The nanobody in this series covered a patch of TdiR, a transcriptional regulatory protein from Thauera aromatica, where a strand and its adjoining loop lay among helices. The surface mixed aromatic and small hydrophobic side chains with charged ones. All structures and binding effects described here were computed, not measured.

Target sequence: MQATKTGNASTVFVVDDEASVRDSLTWLLNSISLDVRTFESAKDFLDADISCTHGCVVLDVRMQNVSGLQLQQALSERGFKLPIIFLSAYGDAQMGAQAVKKGAFDFLQKPYRNQDLLDAVNAALALNREMADKQNEKQKHLDLLATLSQREMEILDKVVAGSSSKEIAKLLGISYKTVEAHRGRIISKLGLKSTGDLMHFVMRGSSHCSDCGRQPLPGSSPCRPAA

Starting nanobody: QVQLVESGGGMVQPGGSLRLSCAASGFTLRYYIMSWVRRAPGKGPEWVSSIGRYSGSKLYADSVKGRFTISRDNAKNTLYLQMNSLKPEDTALYYCAKINYGGGDSETDWGQGTQVTVSS

Folding the sequences together gives this model.
Amino acid sequence: MQATKTGNASTVFVVDDEASVRDSLTWLLNSISLDVRTFESAKDFLDADISCTHGCVVLDVRMQNVSGLQLQQALSERGFKLPIIFLSAYGDAQMGAQAVKKGAFDFLQKPYRNQDLLDAVNAALALNREMADKQNEKQKHLDLLATLSQREMEILDKVVAGSSSKEIAKLLGISYKTVEAHRGRIISKLGLKSTGDLMHFVMRGSSHCSDCGRQPLPGSSPCRPAA
Amino acid sequence: QVQLVESGGGMVQPGGSLRLSCAASGFTLRYYIMSWVRRAPGKGPEWVSSIGRYSGSKLYADSVKGRFTISRDNAKNTLYLQMNSLKPEDTALYYCAKINYGGGDSETDWGQGTQVTVSS
Repeated sequence: MQATKTGNASTVFVVDDEASVRDSLTWLLNSISLDVRTFESAKDFLDADISCTHGCVVLDVRMQNVSGLQLQQALSERGFKLPIIFLSAYGDAQMGAQAVKKGAFDFLQKPYRNQDLLDAVNAALALNREMADKQNEKQKHLDLLATLSQREMEILDKVVAGSSSKEIAKLLGISYKTVEAHRGRIISKLGLKSTGDLMHFVMRGSSHCSDCGRQPLPGSSPCRPAA
Repeated sequence: QVQLVESGGGMVQPGGSLRLSCAASGFTLRYYIMSWVRRAPGKGPEWVSSIGRYSGSKLYADSVKGRFTISRDNAKNTLYLQMNSLKPEDTALYYCAKINYGGGDSETDWGQGTQVTVSS
């Protein structure tokens, strides 16, 4: 079993209860050198351990037992982050609308052109890579902050709030020189050059992005294999 | 800096037609799922139609299917809703919506809407 790849591996997950669709999509996606894993049911997909995989999902809206919408909801509740492209039949408009409302990346109504599917998949993979990069940068930010002592975090909070070293010394009941020493250590530990960089560092880690509406669960980290 | 400006609303008799436009700026319209949503007096928002990113696949609510057509002009960065065979129940404030990946309503960018009134 060769499980290790460099951090560039991406997988397209195909969830559809029709074998002919799974086979057709596998051939199409393999033709542009994309790795594909197929699932015949929502249950099989939920049972698979894919929480640390880069890629996207191509998901049939209508499936036996558990619909694509029900799967989308279940994945959201698990903190699943891969972009989802829905495939819908003509009569599935309301299910398609719900998928869109719940934040689907795209939808394609059957029958669709092969090139339209490939374009949607490539765009979803590009978005997934962009989101993974942002999450990794956020995790690096958190890891750096975790190197600060409790006292250093207290001083950082006051600096960000706009307090001078003299004000911080008074607030914390320590000397001005002690505050300056802590500020120097904070700058050093965070890999910064100056106090001005400190404000930018904190603002970068706390800024909202239009795609970042969800926080990681406690104990979650950038995609790593399950032990 | 995302802006959506709807136009083309007005008063029309039952059976008439209107074409709504939504001029988009601050983003490239074709890279997003775009939707039309309406709000009738005293009612909550009702989804009307959506158009997919790359395929241009179109979805319609059952209440408008066969009467309304969503389209876009990528060169003009403009979304359209052609409304034919209008009924009094189509009376509503119509909004254009840019759907952001992973979002609920708080992640959606909305226009200010254009009023459509269908009365005899």

Residues are numbered sequentially along each chain, not by an antibody scheme. Each candidate carried substitutions in the binder and was compared with the baseline, the best design up to that point.

Bottom line on L59D: far poorer predicted binding. This CDR2 leucine had rested against target A93, G96 and F107, and with aspartate no reliable complex emerged. Burying a charge in that nonpolar patch was probably too costly, and leucine stayed.

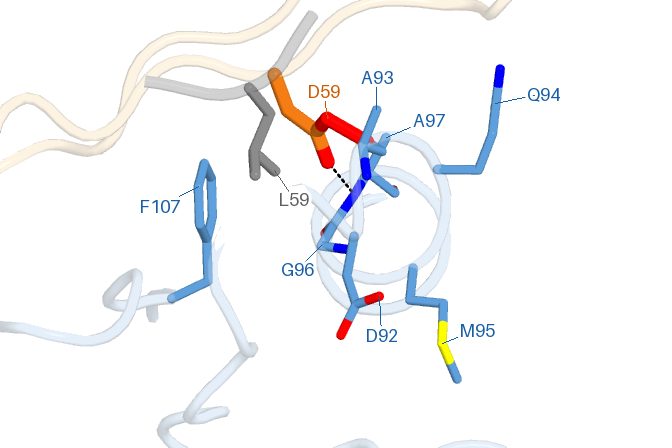
L59D beside target A93, G96 and F107, with the old side chain gray, the new one orange and target residues blue. Here and below, any dashes link polar atoms that lie close in one sampled model; the text follows the consensus of the predictions, so the two can differ.

According to the prediction, Y54R+S57V+K58I bound far worse than the baseline and was dropped. Binder Y54 had contacted target D119, A120 and A123, while S57 hydrogen-bonded to the backbone of target Q109 and K58 only grazed the surface. Valine lacks serine's hydroxyl, but with three substitutions and no dependable pose, the cause remained uncertain.

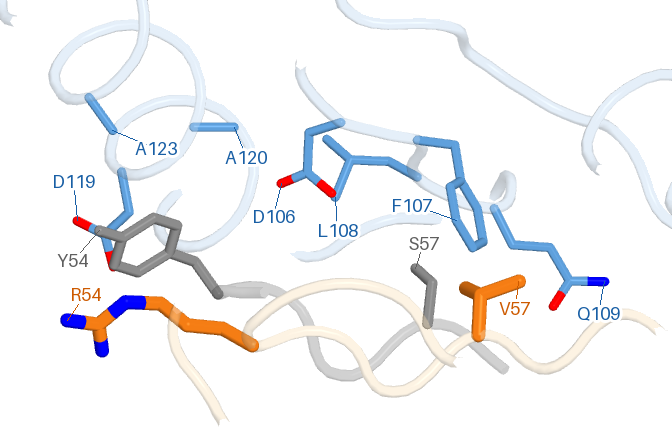
S57V and Y54R near target F107, Q109, D119 and A123.

Binding-wise, L59V was essentially unchanged in the model and was not kept. Valine touched the same target residues as leucine, A93, G96 and F107, suggesting that a smaller side chain sufficed if it remained hydrophobic.

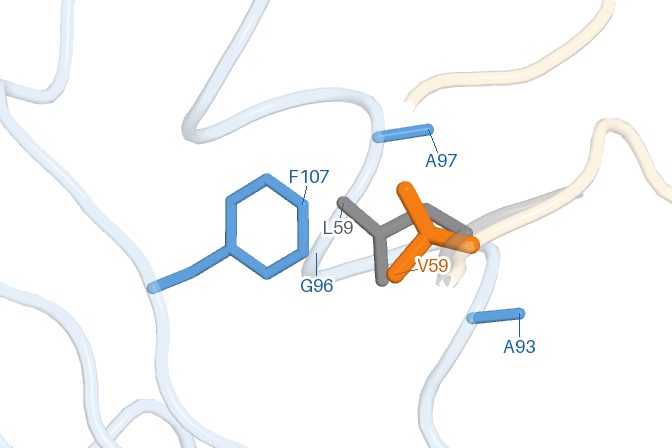
L59V near target A93, G96 and F107, with the old binder laid onto the new pose.

If Y54R went ahead alone, the baseline was expected to be roughly matched, so it stood. Tyrosine had lain against target D119, A120 and A123, whereas arginine merely brushed D119. That helix contact apparently contributed little.

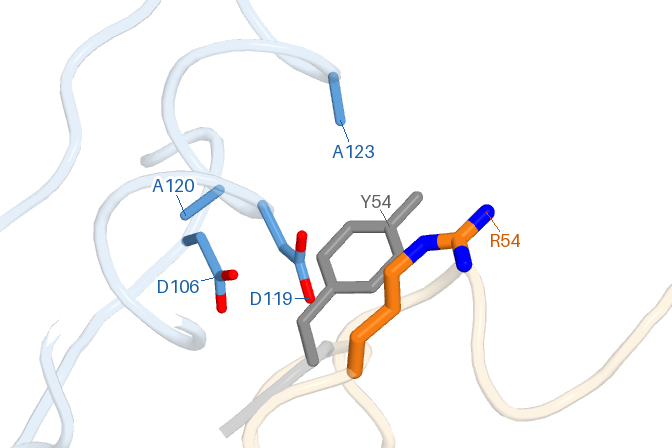
Y54R near target D119, A120 and A123.

With G52S, the complex was predicted to hold together more tightly, and this candidate became the baseline. Glycine had scarcely reached target D106 and F107, but serine settled against F107. Adding a small CDR2 side chain plausibly filled a gap beside that aromatic residue, outweighing a lost backbone hydrogen bond between binder G102 and target G103.

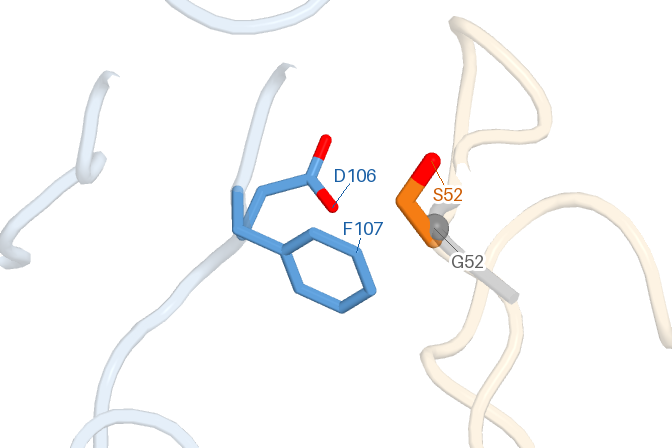
G52S beside target D106 and F107.

The computed effect of S50M+S52Y+S57Y on binding was severely detrimental, and the baseline stayed. All three serines had contacted target F107, and their replacements gave no credible pose. Larger side chains probably overcrowded the space around it, although none was tested alone.

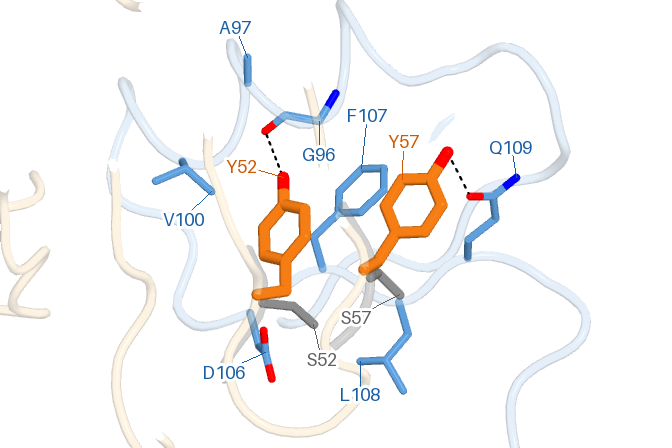
S52Y and S57Y near target V100, F107 and Q109.

Bottom line on D105G: predicted binding about the same, baseline retained. Aspartate and glycine alike only skimmed target K102 and G103, so the negative charge at this CDR3 position seemed dispensable despite the nearby lysine.

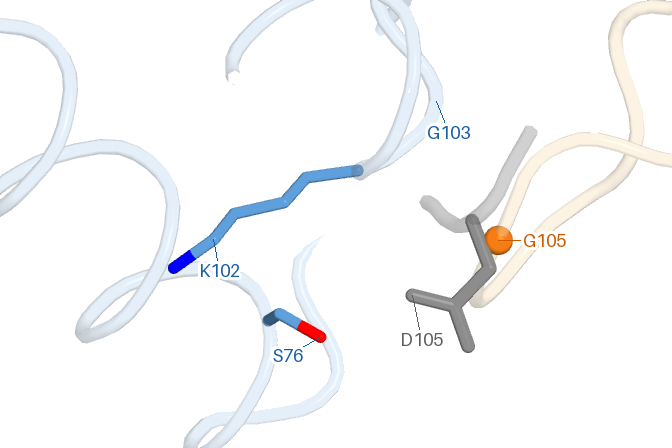
D105G near target S76, K102 and G103.

According to the prediction, G103Y bound slightly worse than the baseline and was set aside. The CDR3 glycine had hardly touched the target. Tyrosine reached target K81, L82, P83, M131, P222 and C223, with hydrogen bonds to N128 and the C223 backbone. However, the pose shifted and binder I33 lost contact with target D106, so the added contacts may have come at the expense of the existing fit.

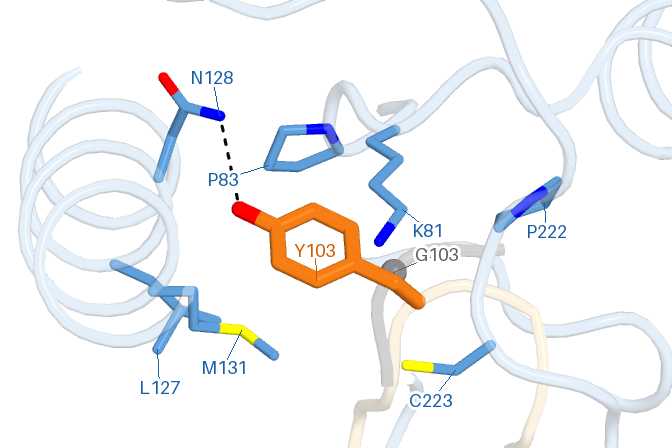
G103Y among target K81, P83, N128, M131 and C223.

Binding-wise, Y54R was predicted to be slightly improved now that the baseline carried S52, and it was carried forward. Arginine gave up tyrosine's contacts with target D119, A120 and A123 and formed no lasting ones of its own. The contacts did not explain this small gain.

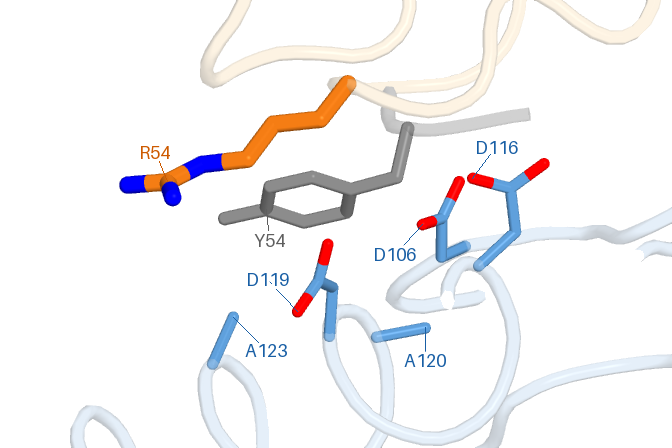
Y54R near target D116, D119, A120 and A123.

If I99T went ahead, the model expected it only to equal the baseline, so isoleucine stayed. That CDR3 residue had leaned on target V100, which the smaller, more polar threonine only just reached. Either the contact mattered little, or gains elsewhere, including a hydrogen bond from binder K65 to target Y90, compensated.

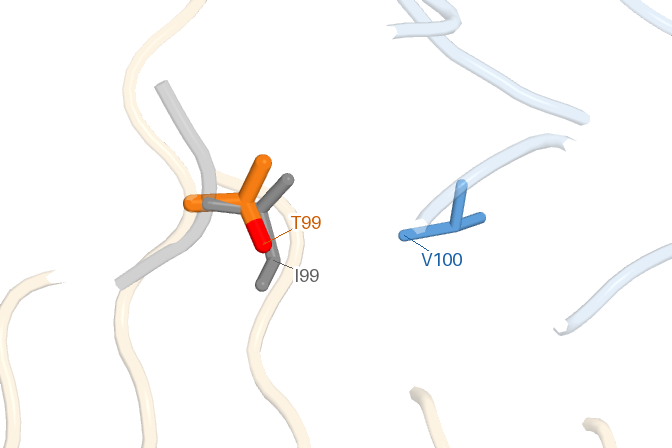
I99T beside target V100.

The L29V complex was modelled as about as tight as the baseline, which remained in place. Neither leucine nor valine at this CDR1 position made sustained contact with the target, consistent with a conservative change outside the interface.

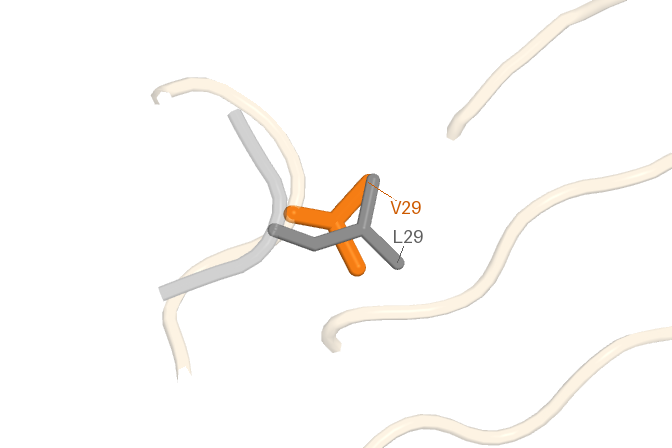
L29V, with no target residue close enough to be drawn.

The predicted effect of L59R+G104W+D105E on binding was strongly detrimental, and the candidate was discarded. It could not be placed reliably on the target. Of the original residues, only L59 had held steady contacts, with target A93, G96 and F107. As with L59D, a charge in that patch was the likely problem, though the CDR3 substitutions could have contributed.

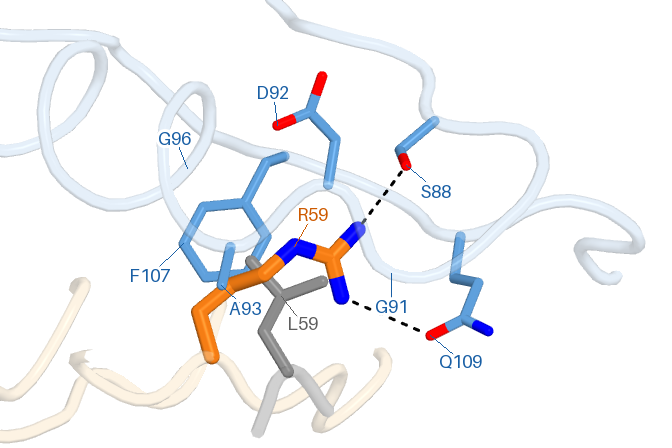
L59R near target A93, G96, F107 and Q109.

Bottom line on Y31G+S52G+R54Y: computed binding largely unaffected, and no change of baseline. Binder position 31 stayed off the target, G52 loosened the contact with target F107, and Y54 regained target D119, A120 and A123. Undoing two accepted substitutions at no clear cost suggested that their value depended on the surrounding sequence.

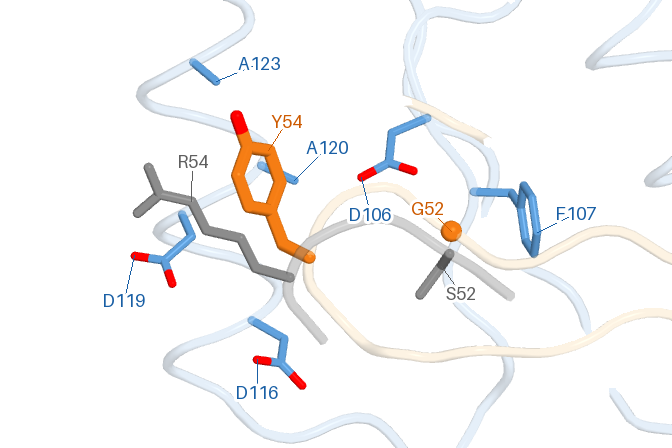
R54Y and S52G near target F107, D119, A120 and A123.

According to the prediction, S55Y bound worse than the baseline, so serine was retained. It had touched target D116, while tyrosine extended to D119 and A120 and hydrogen-bonded to their backbones. Meanwhile, binder S57 lost its hydrogen bond to target Q109, and binder Y101 lost contacts with target L82 and M131. The bulky ring may have displaced more useful interactions.

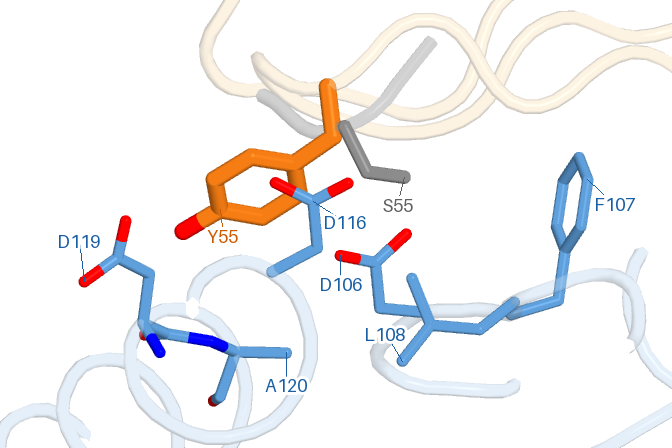
S55Y beside target D116, D119 and A120.

Binding-wise, R53M was impaired in the model and was rejected. Methionine preserved the packing against target F105 and D106 and the hydrogen bond from its own backbone to D106. It could not replace the arginine side chain's hydrogen bond to the F105 backbone, which plausibly accounted for the decline.

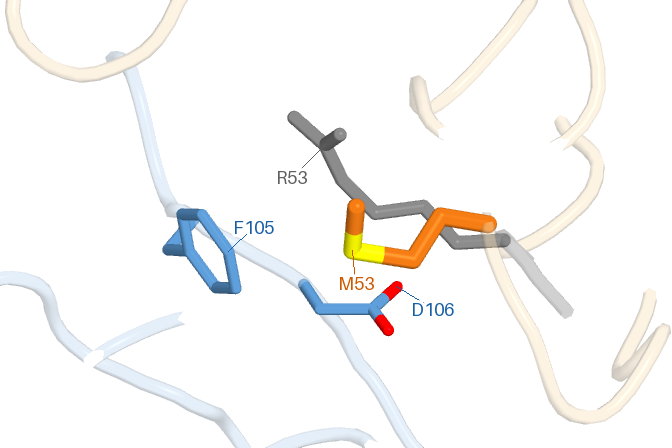
R53M beside target F105 and D106.

If R30Y+G102L+D105G went ahead, the baseline was predicted to be outperformed, and all three were adopted. Binder position 30 remained out of contact, while L102 now brushed target M131 and G105 brushed target K102 and G103. Elsewhere, binder W47 gained contact with target A93, and binder S106 hydrogen-bonded to the backbone of target K101. CDR3 may have settled more favorably, but no single substitution could be credited.

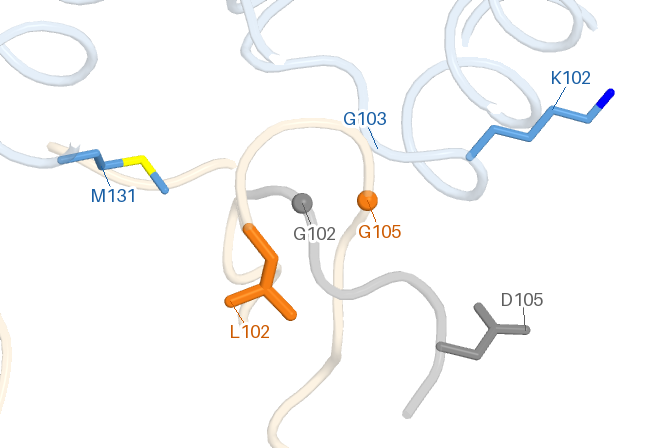
D105G and G102L near target K102, G103 and M131, with the old binder laid onto the new pose.

The Y30R+Y31G+R54G complex was computed to be about as tight as the baseline and was not pursued. Neither CDR1 position engaged the target before or after, and glycine at 54 removed only a glancing contact with target A123. These side chains appeared to carry little of the interface.

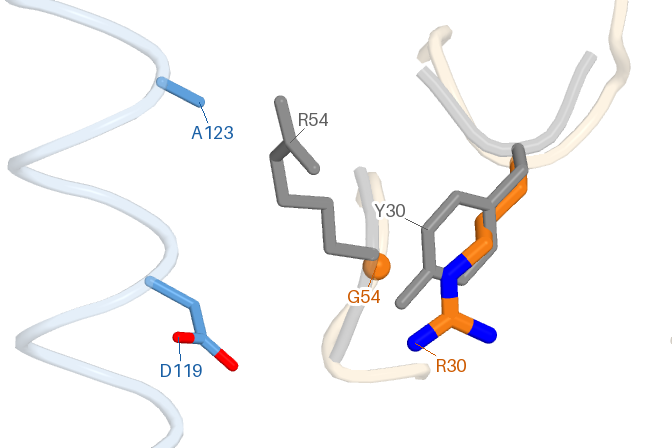
R54G and Y30R, with target D119 and A123.

The modelled effect of E107I on binding was neutral, leaving the baseline intact. The CDR3 glutamate had lacked a stable partner, whereas isoleucine met C212 and G213 near the target's C-terminus. Binder S106 lost its hydrogen bond to target K101, possibly offsetting any benefit.

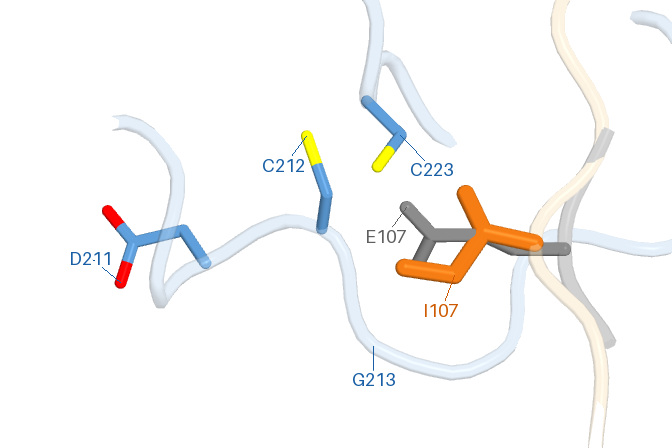
E107I near target C212, G213 and C223.

Bottom line on S57M+Y101F+S106N: much poorer predicted binding, so the baseline held. Binder S57 and S106 had hydrogen-bonded to the target backbone at Q109 and K101, respectively, and binder Y101 had nestled among target P83, F105, L127 and M131. All three hydroxyls were removed, and no trustworthy pose remained to show which change mattered most.

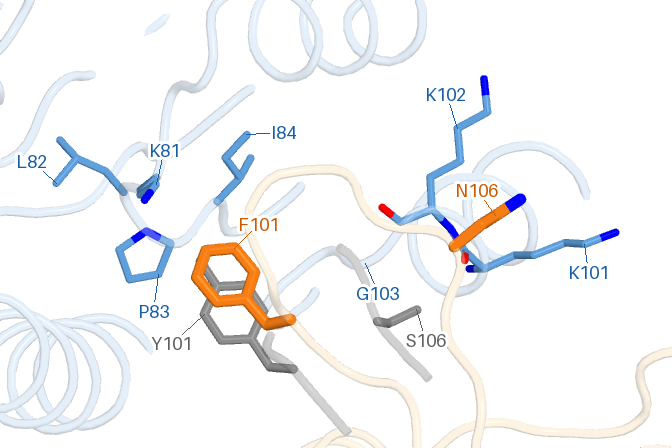
Y101F and S106N near target K81, L82, P83 and K101.

The best design overall was R30Y+G52S+Y54R+G102L+D105G, predicted to bind far better than the starting nanobody, with a confidently modelled interface.

Final sequence: QVQLVESGGGMVQPGGSLRLSCAASGFTLYYYIMSWVRRAPGKGPEWVSSISRRSGSKLYADSVKGRFTISRDNAKNTLYLQMNSLKPEDTALYYCAKINYLGGGSETDWGQGTQVTVSS

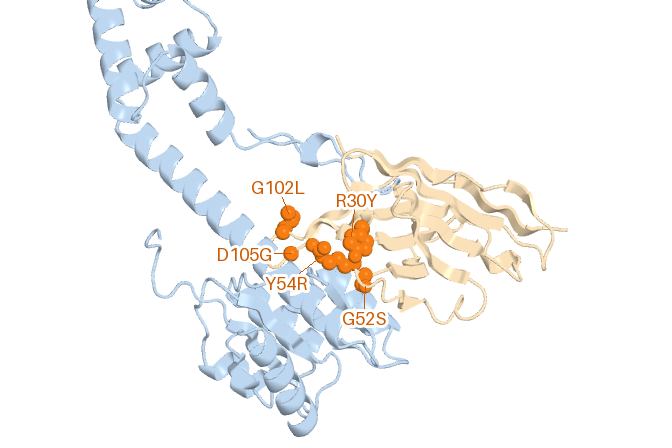
The whole final complex, with the target pale blue, the binder pale orange and side chains that differ from the start as orange spheres.

Taken together, the predictions favored a binder that fitted closely around target F107. That meant a hydrophobic leucine or valine at binder position 59 and small serines at 50, 52 and 57, although 50 and 57 were changed only in combinations. They also favored arginine at 53, able to hydrogen-bond to the backbone of target F105, and serine over tyrosine at 55. Binder I33 and W47, never varied, supplied further packing.

In CDR3, the favored design kept Y101 against target P83, F105, L127 and M131 and had binder S106 bonded to the target backbone, with L102 and G105 accepted as part of a group. Binder positions 29, 30, 31, 54, 99, 105 and 107 tolerated the alternatives tried. The predictions argued against charge at 59, bulk around target F107, and tyrosines at binder 55 or 103, which added contacts while disturbing those already in place.